Designing a helical minibinder for a plant glutaredoxin domain

The surface we are covering belongs to a glutaredoxin domain-containing protein from Pentapetalae. It consists mainly of two helical stretches, one led by a cysteine-rich loop, and our 79-residue minibinder lays its first and third helices across them. Every structure and binding outcome here is computed, and none is measured.

Here is the target: MQVVKESSSMRMVGESRMESIYERVRLLVSGNAVVVFTMSGCCMCHVVKQLLFGLGVGPTIVELDRDVAGKEIHALLFQLAGDGQQQPVPAVFVGGKFLGGIETVMACHINGTLVPLLKQAGALWL

And here is the starting binder: GSEEEEEVIERMVRLVLEFLRVVRRSEEAMEAALRKIERIEEEVEGDEHLRENAKIVKRFIKRFMEIVRRRRRRRRRRG

Predicted starting complex, target first:
């Protein structure tokens, strides 16, 4: 084994980068009442944004295809979705907790639980 | 181009938002929304990006139509 240190350094850099990405996402979603991760050119991402705006919510938007860490965040969100979904965006966080994608958001809207969740997170009284 | 793609995306967004507005009120409106997305899907067949978005919208519409129809059947049986 000629360069064990070099191999370890590459692994440590990869782990440190993912830890930094994880921490960035965690801080963002805990520091904002509603966070939506999106991609440009995604119809359902626009639908979620317009639904939330129509309810009086101004979410924090992250466009992954315009973020320097977008690929890493996308991979993280794909793992979080975890049920064989092929579309990890839109990904909606409310009050620091992962609510889900478009199907979960719309189910909550239709069954009347979305607005109470938004109020509990502090997104709606303004 | 990119501007043409944006216009088709906006058409699909408006279609989904209108569908959500009327989904609990009219079987005819639900069927009209499905026909509209099917037409868009045909129009964009040669554009992989738009075609993928249209498929996602169509799948969403079909799922929610079935949810609403199942809830209507349950209510009719009880009432």
């Amino acid at each position: 084994m000629q360069v064990v240190k070099e191999s370890s350094s590459m692994r440590m850099v990869g782990e440190s980068r993912m830890e930094s990405i994880y921490e960035r996402v965690r801080l963002l979603v805990s520091g904002n009442a509603v966070v939506v991760f999106t991609m440009s050119g995604c119809c359902m991402c626009h639908v979620v944004k317009q639904l939330l705006f129509g309810l009086g919510v101004g979410p924090t938007i992250v466009e992954l295809d315009r973020d320097v860490a977008g690929k890493e965040i996308h991979a993280l969100l794909f793992q979080l979705a975890g049920d064989g979904q092929q579309q990890p965006v839109p990904a909606v966080f409310v009050g620091g907790k992962f609510l889900g994608g478009i199907e979960t958001v719309m189910a909550c809207h239709i069954n009347g639980t979305l607005v109470p969740l938004l109020k509990q997170a502090g997104a709606l009284w303004l | 181009g990119s501007e043409e793609e944006e216009e088709v995306i906006e058409r699909m967004v408006r279609l989904v938002l209108e569908f959500l507005r009327v989904v609990r009120r009219s079987e005819e409106a639900m069927e009209a929304a499905l026909r509209k997305i099917e037409r868009i899907e045909e129009e964009v067949e040669g554009d992989e990006h738009l075609r993928e978005n249209a498929k996602i919208v169509k799948r969403f519409i079909k799922r929610f139509m079935e949810i609403v129809r199942r809830r209507r059947r349950r209510r009719r049986r009880r009432g």

On the target, one patch runs from S40 to Q50 and the other from I102 to N111. Mutations always refer to the binder. Each design is compared with the best so far, which we call the template.

We begin with V13K+V16W+L20F, and predicted affinity falls sharply. In the template, these positions rest on the target's C43, M44, H46, V47 and M106. With a charge and two large rings in their place, no reliable binding pose emerges. Crowding is plausible, but we cannot single out one mutation.

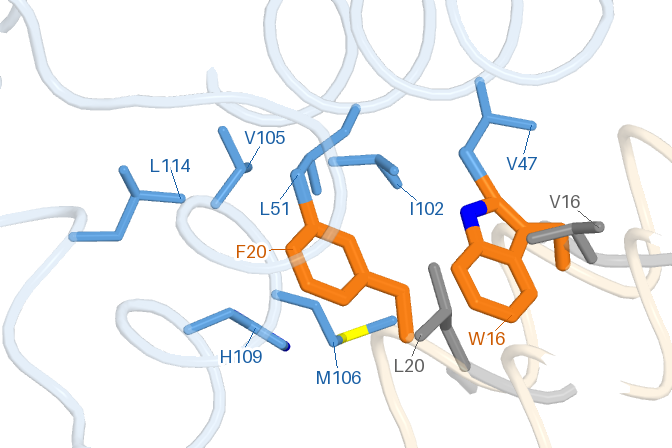
L20F and V16W near target V47, I102 and M106, with old side chains gray, new ones orange and target residues blue. Dashes in these pictures mark polar contacts in a single prediction; the description keeps to bonds found in a majority of the models.

With L17I+V57A+R63K, predicted affinity falls. Position 17 shifts from the target's Q50 to V47, and lysine keeps the arginine's salt bridge to target E103. Alanine at 57 only grazes target M44, where valine packed against both C43 and M44, so lost packing may contribute.

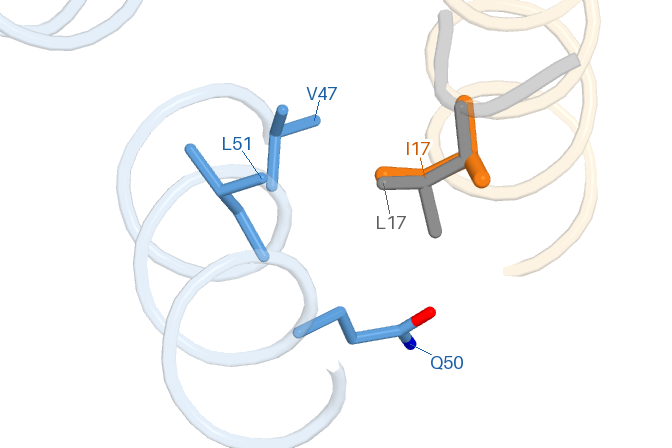
L17I beside target V47, Q50 and L51.

E10W+V13N+L20V brings a steep fall in predicted affinity, and again the binder has no dependable pose. E10 had no steady contact to lose, but V13 and L20 both packed against the target. A polar amide and a shorter side chain may fill those spots poorly.

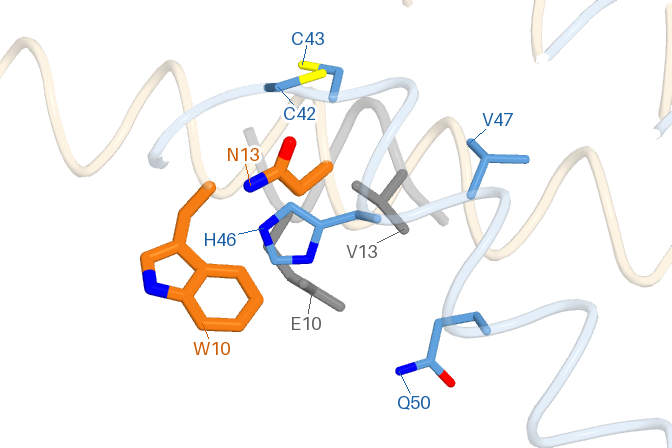
V13N and E10W near target C43, H46 and V47.

Next is F64W, and predicted affinity rises. The phenylalanine lay against target M106, A107 and I110. Tryptophan keeps the latter two and adds a hydrogen bond to target E103, using a ring NH that phenylalanine lacks. The binder's R24 also gains packing and a backbone hydrogen bond with target I110. This design becomes the template.

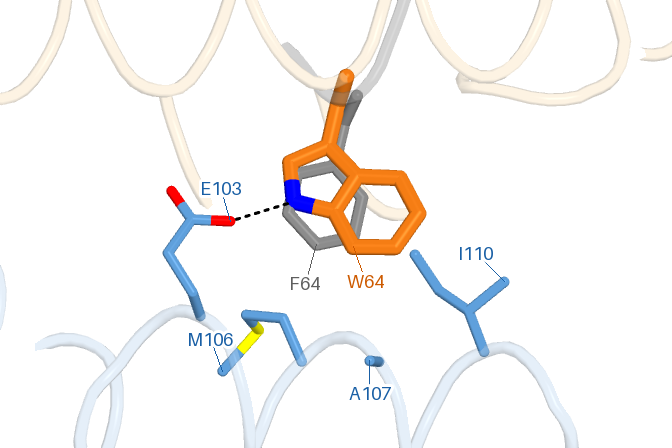
F64W among target E103, M106, A107 and I110.

For E10L+L17Y+I67L, predicted affinity drops a long way. Positions 10 and 67 have no steady target contact before or after, while tyrosine only brushes target Q50, which leucine packed against. Binder I56 also loses target M44, and W64 loses its hydrogen bond.

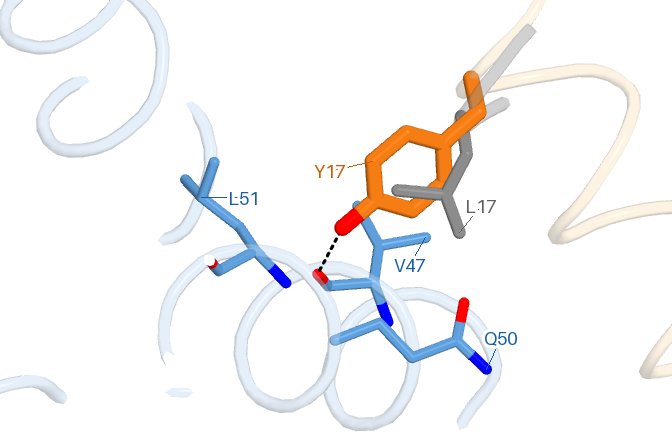
L17Y near target V47, Q50 and L51.

R63E sends predicted affinity sharply down. Arginine formed a salt bridge with the target's E103, and glutamate puts a negative charge beside that same acid. The neighboring W64 loses its bond to E103 too. Repulsion is the natural reading.

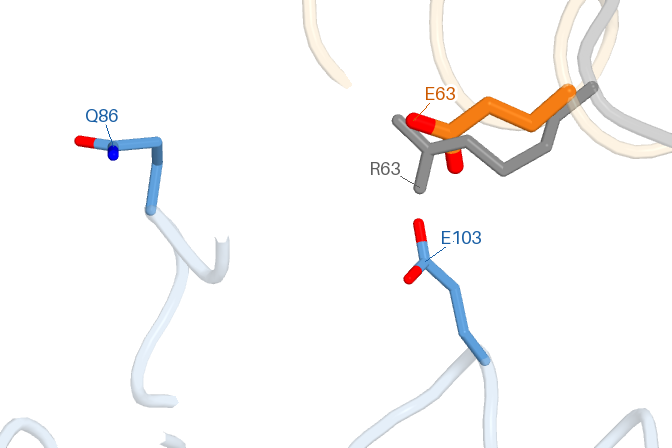
R63E with target Q86 and E103.

Now L17Y comes alone, and predicted affinity falls heavily. Tyrosine packs against target Q50 just as leucine did, so the contacts do not explain the loss. Still, this mutation could by itself account for the earlier fall that included it.

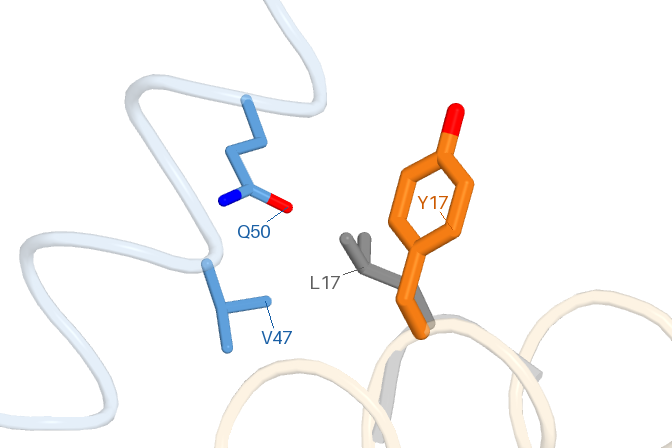
L17Y beside target V47 and Q50.

Predicted affinity also falls with I9V. Both side chains touch the target's C43, but valine is one carbon shorter and may cover it less fully.

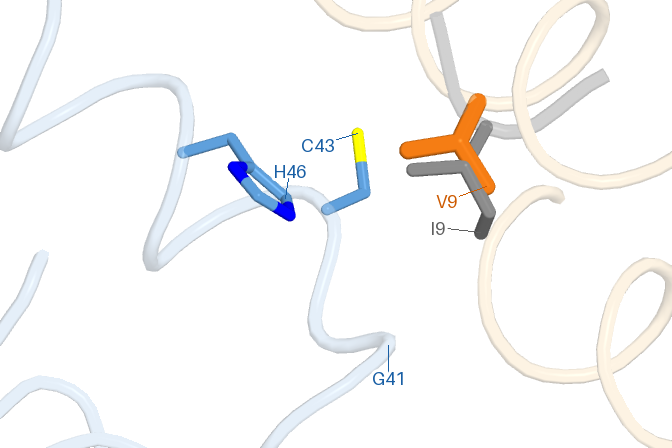
I9V near target G41, C43 and H46.

R24F leaves predicted affinity about level. Phenylalanine still leans on target I110 but cannot make the arginine's hydrogen bond to its backbone. That bond seems dispensable, or else the ring makes up for it. The template keeps R24.

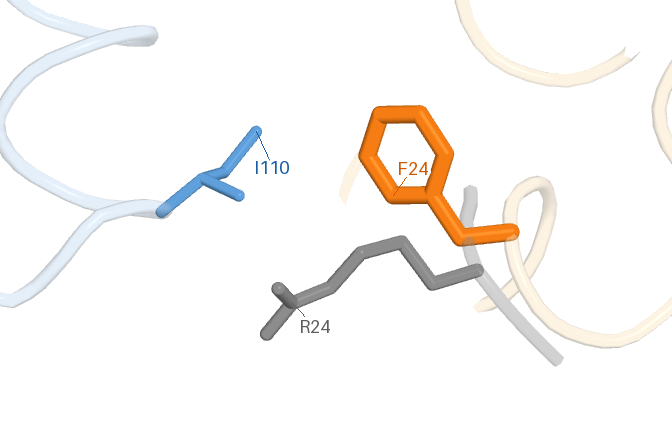
R24F beside target I110.

With F60M, the fall in predicted affinity is large. The phenylalanine spans both target patches, touching M44, I102, E103 and M106. Methionine misses M106, and its neighbors suffer as well: binder V16 loses target M44, and W64 loses E103 and A107. A broad, rigid ring probably supports this junction better than a flexible chain.

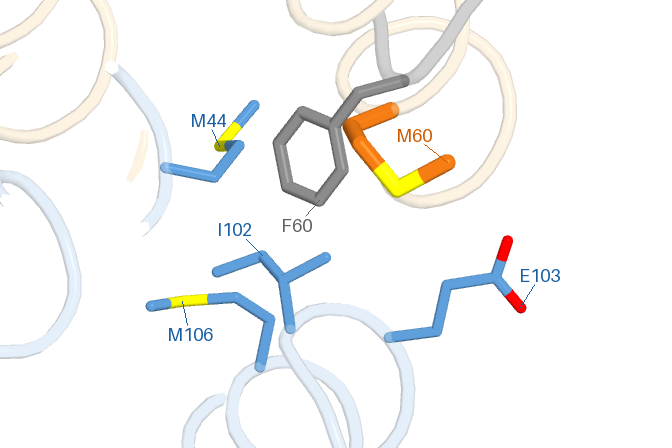
F60M among target M44, I102, E103 and M106.

V57A on its own lowers predicted affinity. Alanine hardly reaches target C43 and M44, where valine sat snugly, and binder R24 lets go of target I110. Removing two methyl groups likely leaves a gap, in keeping with the earlier design that carried V57A.

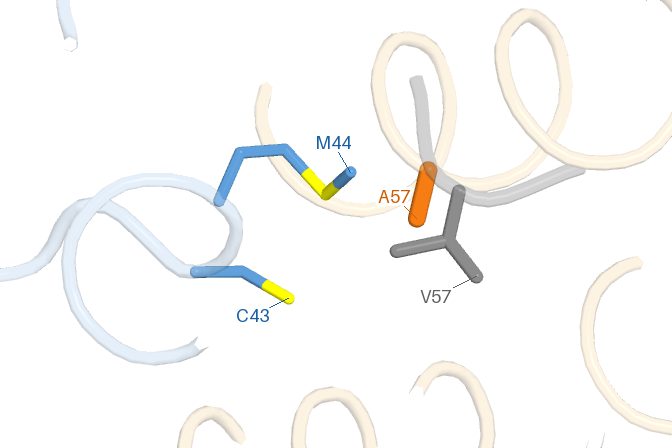
V57A beside target C43 and M44.

When we try N53M, predicted affinity plunges. Asparagine hydrogen-bonds to the backbone of target G41 and C43, whereas methionine keeps only the packing on C43. Binder I9 and H49 lose their hold on this region too. The exposed backbone appears to need a polar partner.

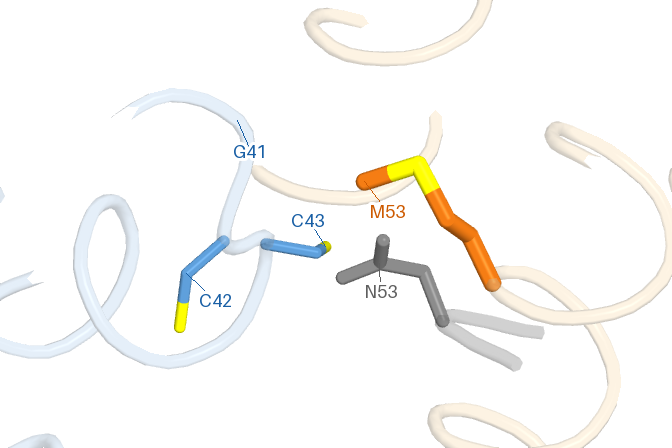
N53M at target G41, C42 and C43.

V13L also cuts predicted affinity drastically. Valine nestles among the target's C43, H46 and V47, and with leucine no convincing pose is found. Since both are hydrophobic, we suspect size or shape, which would also fit the earlier designs with lysine and asparagine here.

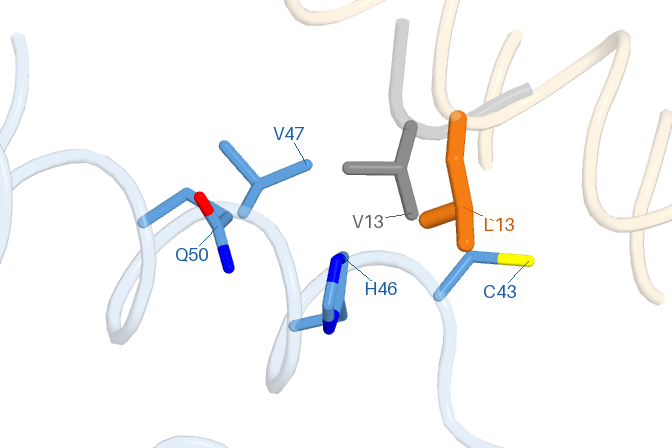
V13L near target C43, H46, V47 and Q50.

Under R63L, predicted affinity falls. Leucine touches target E103 but forms no salt bridge, and binder F60 and W64 both lose contact with that acid. The loss is milder than with glutamate, as we would expect if removing an attraction costs less than reversing it.

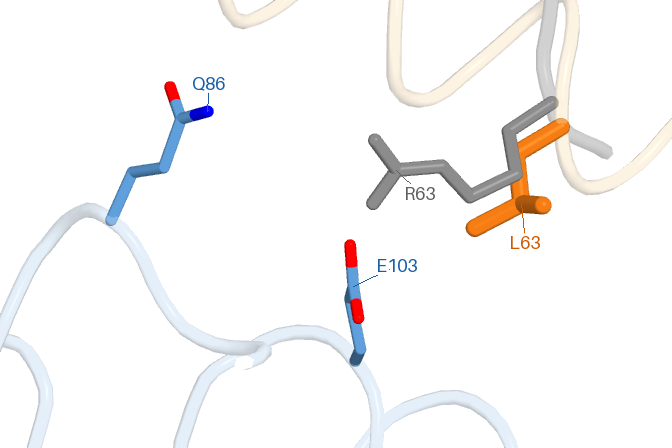
R63L with target Q86 and E103.

I9L+V57A+F60R gives a severe fall in predicted affinity, with no settled pose. All three original residues packed against target C43 or M44. We know V57A is costly alone, and a charge in the ring's largely nonpolar seat could add to that.

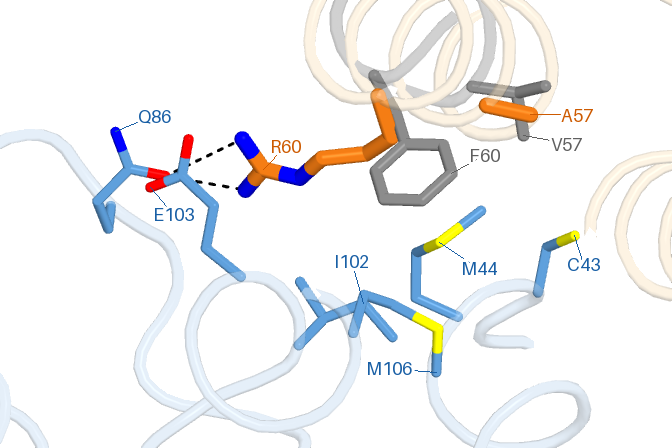
F60R and V57A near target C43, M44, I102 and M106.

With G1P+E6M+E10L, predicted affinity rises. None of the old residues held a steady contact. Now proline lies against target S40 and G41, methionine reaches H46, and binder I9 picks up G41, while L10 has no steady partner. Meanwhile F60 loses target I102 and E103, and W64 loses its hydrogen bond. Wider coverage may outweigh those losses, though we cannot divide the credit. All three mutations join F64W in the template.

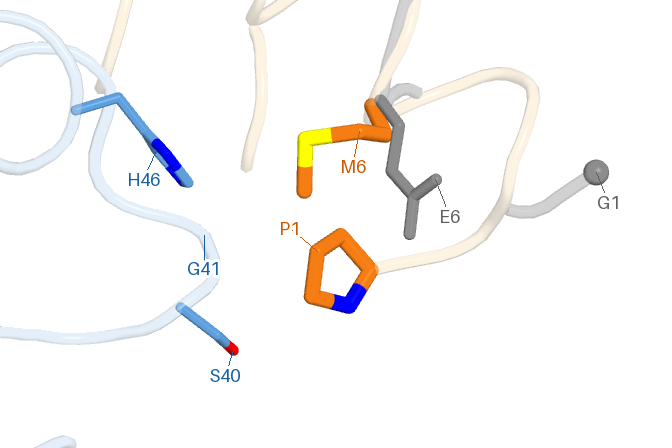
G1P and E6M near target S40, G41 and H46, with the old binder laid onto the new pose.

L17Y+N53Q+F60V takes predicted affinity far below the new template. Tyrosine still meets target Q50, glutamine keeps the backbone bond to C43 but not G41, and valine trades M106 for I102. Binder R71 gains target I110 as L20 and V23 lose it, and V16 loses target M44. Both the tyrosine and the missing ring echo earlier losses.

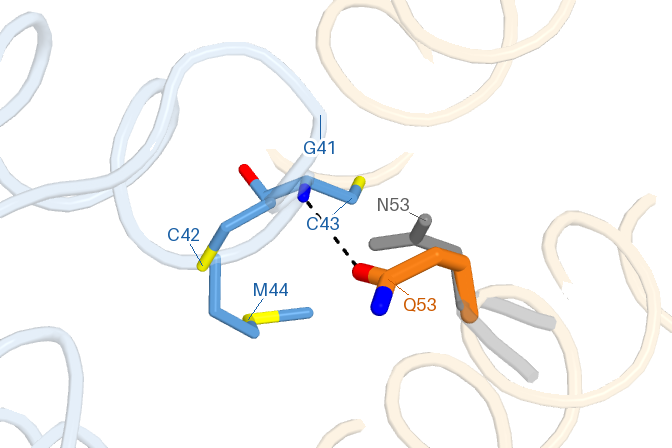
N53Q at target G41, C42, C43 and M44.

For I9V+V13A+N53Q, predicted affinity is essentially unchanged. Valine keeps target G41 and C43, alanine just skims the old V13 site, and glutamine bonds to the C43 backbone while touching C42. Binder L10, L17 and F60 gain contacts as P1, L20 and V23 lose some. In this combination, at least, a smaller residue at 13 and a longer amide at 53 are tolerated. The template stands.

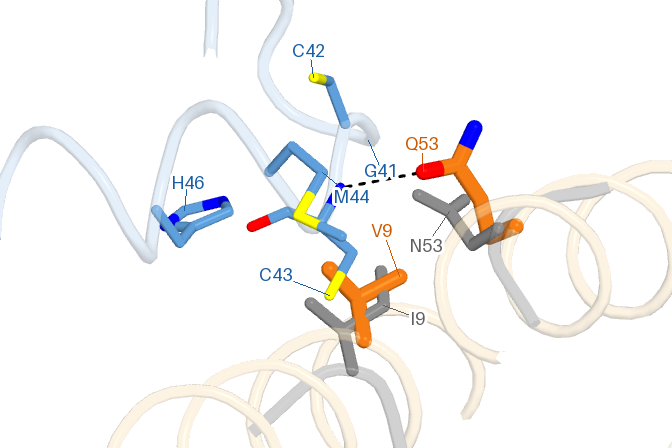
N53Q and I9V near target G41, C42, C43 and H46.

The best design overall carries G1P+E6M+E10L+F64W. Its predicted affinity is far above the start, and its interface is modelled with confidence.

Here is its sequence: PSEEEMEVILRMVRLVLEFLRVVRRSEEAMEAALRKIERIEEEVEGDEHLRENAKIVKRFIKRWMEIVRRRRRRRRRRG

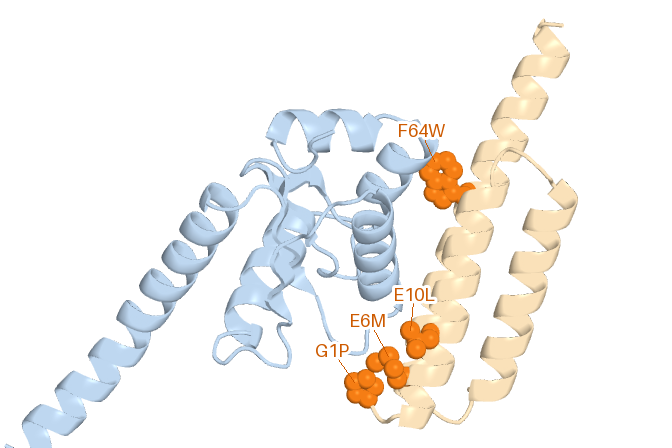
The final complex, with the target pale blue, the binder pale orange and side chains that differ from the start as orange spheres.

So what does this target want? The predictions favor closely fitted nonpolar side chains around its C43, M44 and V47: isoleucine at binder position 9, valine at 57 and something small at 13. They favor leucine at 17 beside target Q50, and an amide at 53 for the backbone near target C43.

Toward the other patch, they favor phenylalanine at 60, bridging target M44 and M106, and tryptophan at 64 on target A107 and I110. A positive charge at 63 is preferred near target E103, although that salt bridge is not among the final model's steady contacts. Proline at 1, methionine at 6 and leucine at 10 help as a set, extending coverage over target S40, G41 and H46.

The predictions argue against extra bulk at 13, tyrosine at 17, methionine at 53, alanine at 57, losing the ring at 60 and, near the target's E103, an acid at 63.